Editing an antibody against a ribonuclease P protein

A lysine sits between a phenylalanine and a histidine on a helix of the ribonuclease P protein component from unclassified Rickettsiales. With its hydrocarbon stem and charged tip, it offers two kinds of chemistry to the antibody Fv designed here. Structures and outcomes alike come from computation, so no gain, loss or lack of change in binding has been measured.

The target sequence is: MSLNKIKKNSDYALVFKHGKYLNLESFTIQYYNKTSTNLHKSTRFGIIASRKVGNSIKRNLAKRRIRALIVSLQSLFQNGYDYILIAKKKVIDMKFDCLSLELSNGLKKIKLIEK

The starting design is: VH: DVQLQESGPSLVKPSQTLSLTCSVTGDDISYFFMSWIRKFPGNRLEYMGYVTLDMYTNYNPSLKSRISITRDTSKNQYYLDLNSVTTEDTATYYCANTQTGYWGQGTLVTVSA VL: DIVLTQSPATLSVTPGNSVSLSCRASQSKGDRYHWYQQKSHESPRLLIKFADERASGIPSRFSGSGSGTDFTLSINSVETEDFGMYFCQQDSLGLDTFGGGTKLEIK

Predicted structure:
Amino acid sequence: MSLNKIKKNSDYALVFKHGKYLNLESFTIQYYNKTSTNLHKSTRFGIIASRKVGNSIKRNLAKRRIRALIVSLQSLFQNGYDYILIAKKKVIDMKFDCLSLELSNGLKKIKLIEK
Amino acid sequence: DVQLQESGPSLVKPSQTLSLTCSVTGDDISYFFMSWIRKFPGNRLEYMGYVTLDMYTNYNPSLKSRISITRDTSKNQYYLDLNSVTTEDTATYYCANTQTGYWGQGTLVTVSA
Amino acid sequence: DIVLTQSPATLSVTPGNSVSLSCRASQSKGDRYHWYQQKSHESPRLLIKFADERASGIPSRFSGSGSGTDFTLSINSVETEDFGMYFCQQDSLGLDTFGGGTKLEIK
């Protein structure tokens, strides 16, 4: 998958201010449904790793692991949404299969919430 | 349980800077959207501005030259600085996450000589 | 700039009766309108989000409706605990706007 990224800071702010979120053990999923707006409708992704995750090496690792999760679970992300995945410290240490299960369950829950 | 608590001086003299802190307990709200809102005597509410996780800020234009909203995620706190206050800045100040509907109790700040 | 005009400014009601509170926007902004309750000495409490979605824990006697520029908060069978101030709010990427409020008081 070519990762379609959220580029503008104001678009990130829109997801935080107007979207919804699901808080999980290894990450938080912020999501914003654009299908009822006149905004750009292709699904886009943001990945955030703060200093709470660790140093720059650990933050880069967290982003790479989350990017791999997005690619592997691509079909579970809904069309017309902006998603921001925010790493928690457990992203570094948890087995990838456990992260994948956690994210897939979270995305299925979001799909039920959104109808 | 998530709790928001405003703290700071209750009395500030005109021309000084009003500095308030919003302390968050019960969760790491650095993943949440946070705003400052004030209520004037007479029950009028004014949205002062907000800050997001990426330090994106947006301020009410009427306050833009005087206001600063910042945060410290290591302390789980948000801050409001309002410069050059006048008696018209007397209000109850709230921090709030309007995405979740959580508001602090509010702190009354009186600006008086 | 969005101006929210709430009416009436004060609404007197006998407990058990139903009421509707009005919020009119100066421009149409879809469904990004919310309702808050604020009782004396308390912080605002979110009642309705996105014009018609009840917030978590809000009793079913509260409902919201409306579209375009006209929005209504309805309280079916007002209880004594419902008296207080009610504010509508419009949100946007820029800044939120609040209405002037409606005071709900006992008749």

Numbering runs sequentially along each chain, without an antibody scheme. Antibody residues are labelled heavy or light, and all others belong to the target.

The lysine is K17. At the start it lies against heavy F33 and heavy Y50 and forms a salt bridge with light D96. The heavy chain also covers A13 and F16 on the same helix, while the light chain meets L14 and H18. Each step edits the reference, meaning the best design so far.

Step 1 makes the edit heavy F33D, and the variant is predicted to bind worse. In the reference, this CDR-H1 ring rests against F16 and K17; with aspartate, no reliable binding arrangement emerges. An acid near a lysine can look attractive, but the lost nonpolar surface probably matters more.

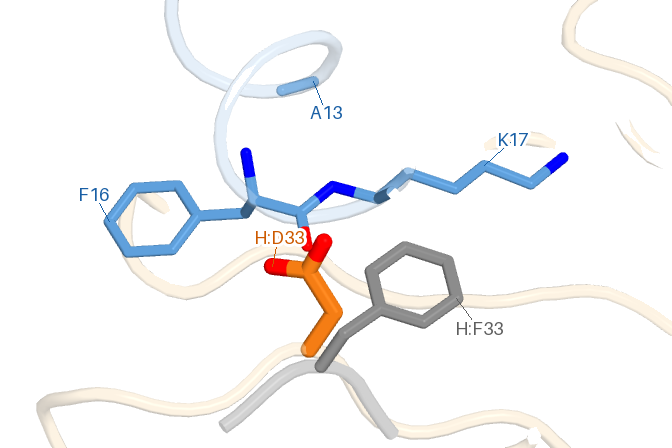
Heavy F33D is overlaid on the reference pose, with the old side chain gray, the new one orange, and target residues A13, F16 and K17 blue. In every panel, a dashed line is a polar contact in that particular model; a bond that most other predictions lack is treated as absent in the text.

In step 2, heavy F33P is also predicted to weaken binding, and the antibody's placement becomes uncertain. Proline is nonpolar, but its short ring may not reach F16 and K17, and it constrains the backbone.

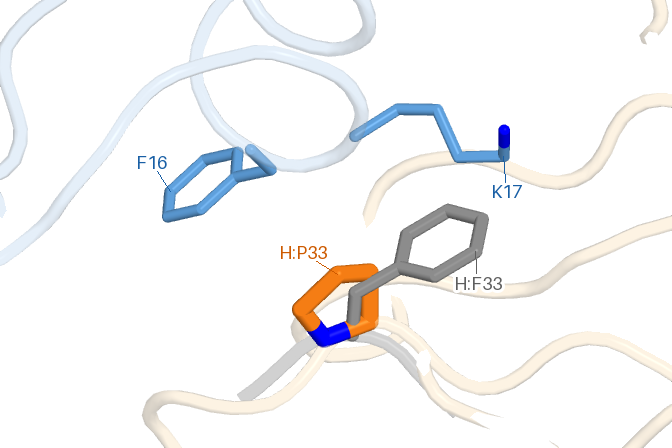
Heavy F33P is shown beside F16 and K17.

Step 3 tries light S92W, with a negative predicted effect. The serine, in CDR-L3, hydrogen bonds to K17 and H18 through its backbone. Tryptophan might disturb that stretch of loop, although the modelled complex is too uncertain to show how.

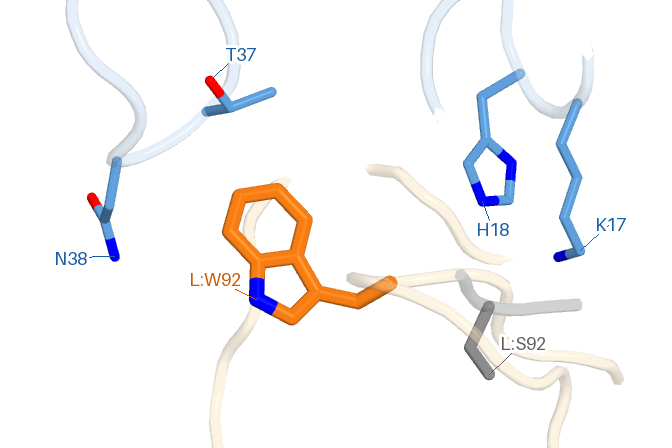
Light S92W appears with K17, H18, T37 and N38.

Step 4 pairs heavy S30R with light S92Q, and the result is predicted to bind worse. Heavy S30 hydrogen bonds to K52 in the reference, so arginine may bring like charges together. With no dependable pose, and the loop beside K17 and H18 also edited, the cause stays open.

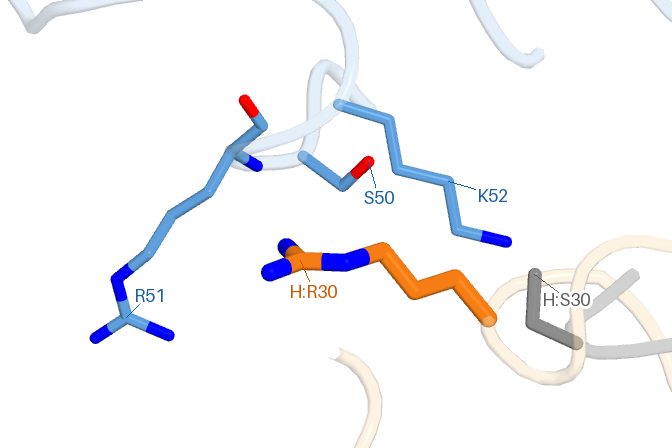
Heavy S30R is overlaid on the reference pose near S50, R51 and K52.

In step 5, light G94D is predicted to leave binding about the same. The glycine's backbone hydrogen bond to K17 disappears, and aspartate finds no lasting partner. That bond seems to contribute little, and the edit is not kept.

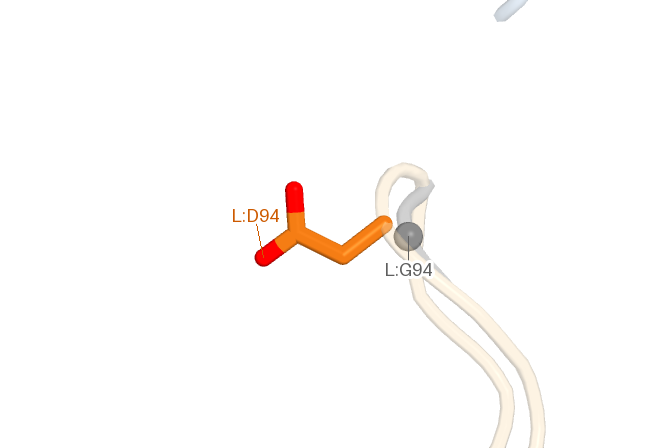
Light G94D is shown with no target residue near enough to draw.

Light L93K, in step 6, is predicted to weaken binding. Leucine makes a nonpolar contact with L14, whereas the lysine variant cannot be placed with confidence. A positive charge probably suits neither L14 nor the nearby K17.

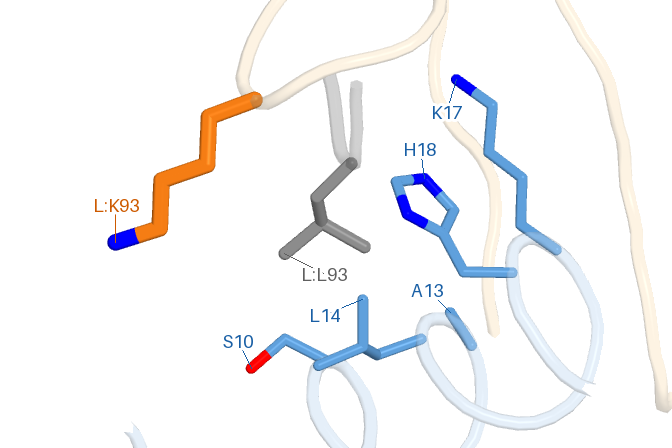
Light L93K is overlaid on the reference pose beside L14, K17 and H18.

Step 7 introduces heavy D28I, which is predicted to strengthen binding and enters the reference. This CDR-H1 position gives up a salt bridge with K52, and isoleucine makes no persistent contact in its place.

The whole pose shifts, however. Heavy Y31 leaves Q30 and I86 for K52, heavy F32 settles against I86, and light R32 hydrogen bonds to the backbone of H18, while light S92 loses its bond to K17. The benefit plausibly comes from this reseating: an exposed salt bridge may be worth less than a better fit elsewhere.

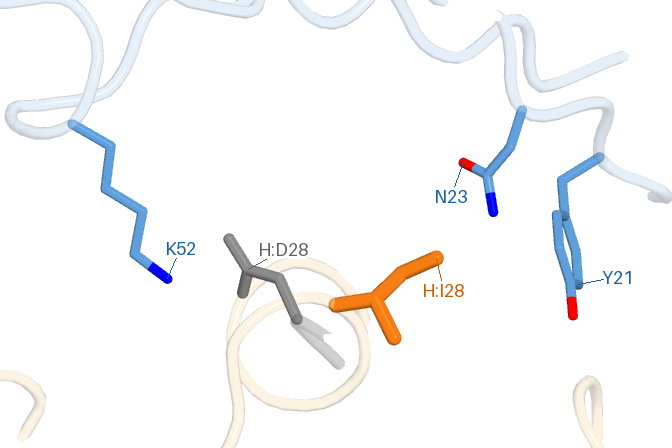
Heavy D28I is shown with Y21, N23 and K52.

Step 8 makes heavy Q99K, and the predicted effect is positive. In CDR-H3, the glutamine hydrogen bonds to Q30 and the backbone of G19 and lies against Y21. Lysine keeps these contacts, adds hydrogen bonds to the backbones of V15 and F16, and rests on G19. Carbonyl oxygens left exposed at the end of a helix suit a positive charge, which may explain the gain.

Elsewhere, heavy F32 gains contact with I48 as heavy L53 loses it, heavy Y31 leaves K52, and light G94 loses a backbone bond to H18. The variant becomes the reference.

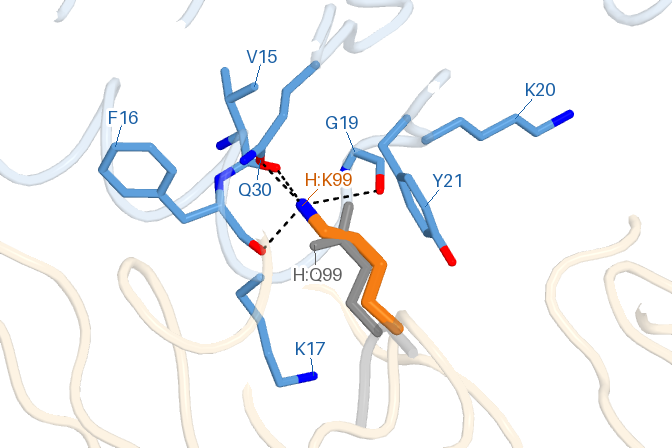
Heavy Q99K appears among V15, F16, G19, Y21 and Q30.

In step 9, heavy T52L and heavy D54S together are predicted to weaken binding. Both lie in CDR-H2. Leucine touches A13 and F16 as threonine does, and serine still hydrogen bonds to N9. Although heavy Y31 regains K52, heavy L53 loses F16 and heavy K99 loses its bond to G19. The larger leucine may crowd the helix, but the two edits cannot be separated.

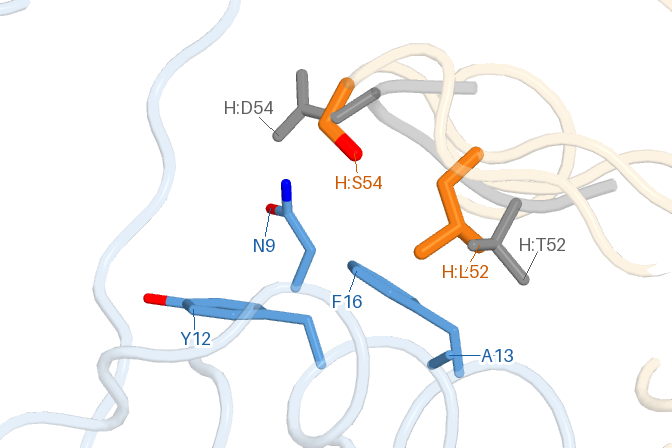
Heavy T52L and heavy D54S are shown with N9, Y12, A13 and F16.

Step 10 combines heavy D54E with light R32M, and the variant is predicted to bind worse. The backbone hydrogen bond from heavy D54 to N9 gives way to simple contact. In CDR-L1, methionine still lies against H18 but cannot reproduce arginine's bond to its backbone. New contacts of heavy Y31 with K52 and light L93 with L14 apparently do not repay these polar losses.

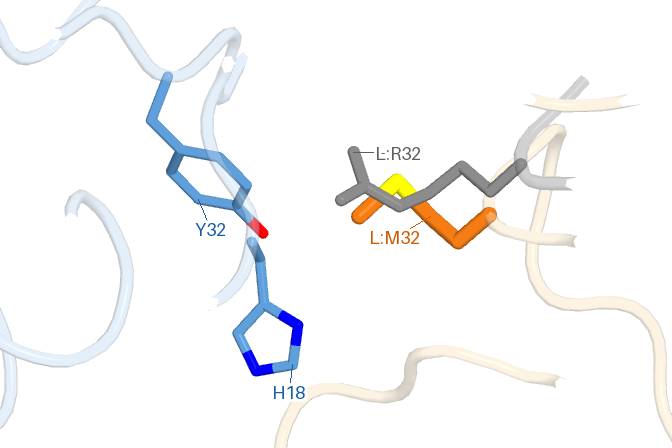
Light R32M is shown near the target's H18 and Y32.

For heavy Y50Q with light S92D, in step 11, the predicted effect is strongly negative. The reference has heavy Y50 against K17 and the light S92 backbone bonded to H18, but the variant yields no trustworthy complex. Removing an aromatic wall beside K17 is a plausible cost, though the light edit may share the blame.

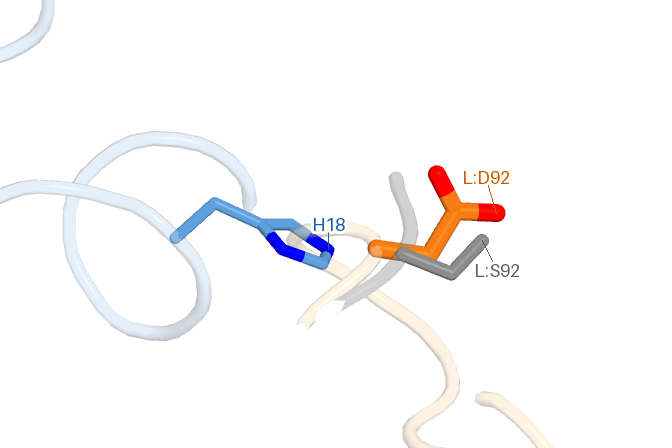
Light S92D is overlaid on the reference pose next to H18.

Step 12 makes heavy T52S and light D96T, which are predicted to weaken binding. Serine lacks threonine's methyl group and keeps A13 while losing F16. In CDR-L3, the salt bridge to K17 becomes a hydrogen bond, and light L93 loses a backbone bond to H18. Either the thinner packing or the missing charge could be responsible.

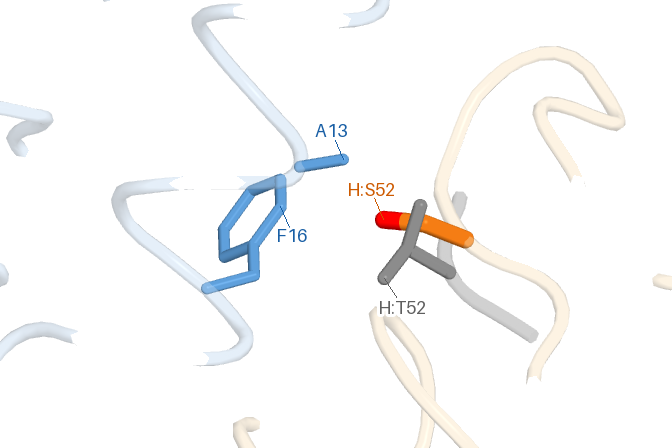
Heavy T52S appears beside A13 and F16.

In step 13, the variant carrying heavy Y56R and light D96A is predicted to bind far worse. The tyrosine spreads over N9, S10 and A13, and the aspartate pairs with K17; without them, the antibody has no convincing placement. Both edits make it more positive, which probably suits this lysine-rich surface poorly.

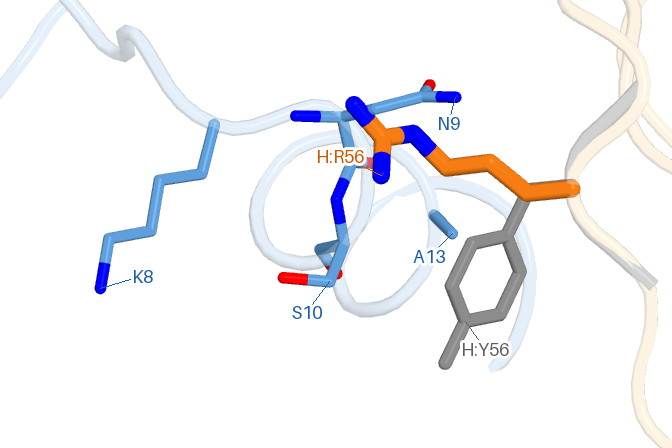
Heavy Y56R is overlaid on the reference pose near K8, N9, S10 and A13.

Step 14 pairs heavy L53Y with light S92Y, and the variant is predicted to bind better. Heavy Y53 keeps the contact with F16 and extends to I48. Light Y92 only grazes H18, where serine makes a backbone hydrogen bond.

Around it, light D91 and light G94 gain backbone bonds to H18 and light L93 loses its own. Light D91 also gives up its earlier hydrogen bond to H18 and a salt bridge with K17, while heavy Y31 regains K52. Fuller cover of the nonpolar patch is a reasonable explanation, but neither edit is tested alone. Both enter the reference.

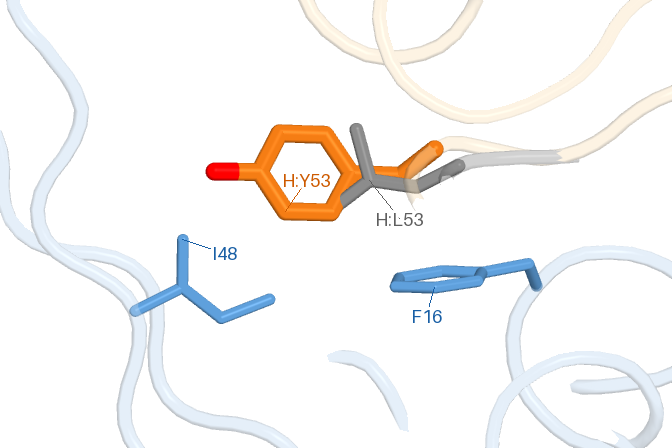
Heavy L53Y is shown with F16 and I48.

In step 15, heavy I28P and light D96E are predicted to weaken binding greatly. Heavy I28 by now rests on K88, a contact that proline loses. Glutamate keeps the salt bridge with K17. Light D91 trades its backbone bond to H18 for another hydrogen bond to that residue, and new bonds link heavy T98 to K17 and light R32 to H18. These contacts do not explain so large a decline.

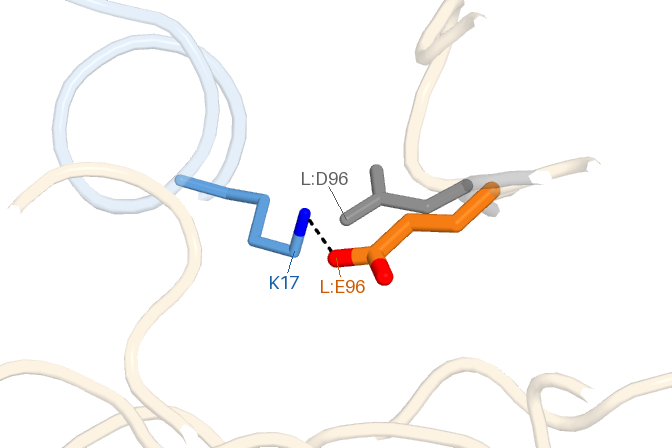
Light D96E appears next to K17.

Step 16 combines heavy F33L with heavy D54N, and the predicted effect is positive. Leucine stays against K17 but no longer touches F16, and heavy Y47 loses contact with K17. Asparagine hydrogen bonds to the backbone of N9, where the reference's aspartate only brushes N9 and Y12. Its amide can donate a hydrogen bond, and leucine may preserve enough nonpolar surface, but their separate contributions are unknown. Both edits are kept.

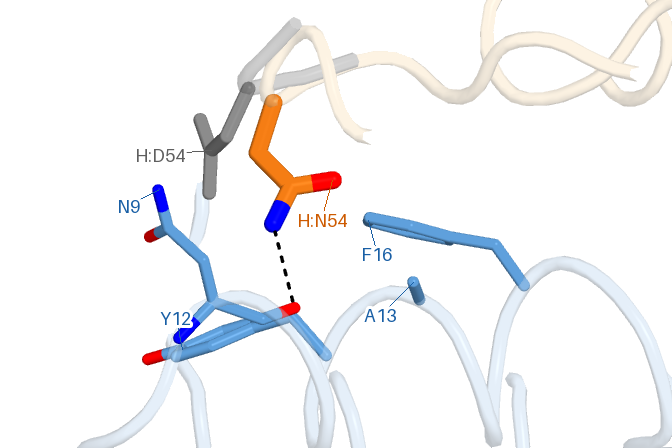
Heavy D54N is shown among N9, Y12, A13 and F16.

This variant is the best design overall and is predicted to bind far better than the start, with a confidently modelled interface. It carries heavy D28I, heavy F33L, heavy L53Y, heavy D54N, heavy Q99K and light S92Y.

Its sequence is: VH: DVQLQESGPSLVKPSQTLSLTCSVTGDIISYFLMSWIRKFPGNRLEYMGYVTYNMYTNYNPSLKSRISITRDTSKNQYYLDLNSVTTEDTATYYCANTKTGYWGQGTLVTVSA VL: DIVLTQSPATLSVTPGNSVSLSCRASQSKGDRYHWYQQKSHESPRLLIKFADERASGIPSRFSGSGSGTDFTLSINSVETEDFGMYFCQQDYLGLDTFGGGTKLEIK

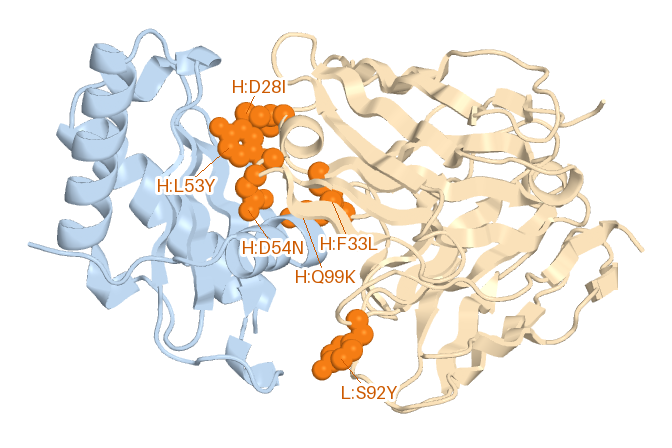
The final complex shows the target in pale blue and the antibody in pale orange, with the side chains that differ from the start as orange spheres.

The predictions favor a binder that meets both sides of K17's character, with nonpolar contact from heavy L33 and heavy Y50 and a negative charge from light D96. Every variant replacing that aspartate is predicted to bind worse, even with glutamate, although each carries another edit. At the end of the helix, the predictions favor lysine at heavy 99, bonded to the backbones of V15, F16 and G19. Isoleucine at heavy 28 is likewise supported by an edit made alone.

Around this core, the favored design covers F16, I48 and I86 with the aromatic rings of heavy F32 and heavy Y53, and sets heavy T52 and heavy Y56 against A13. Heavy N54 and light R32 donate hydrogen bonds to the target backbone at N9 and H18, while light L93 gives L14 a nonpolar partner. The predictions disfavor aspartate or proline at heavy 33, lysine at light 93 and tryptophan at light 92. On the weaker evidence of paired edits, they also disfavor proline at heavy 28, resizing heavy T52, and removing the rings of heavy Y50 or heavy Y56.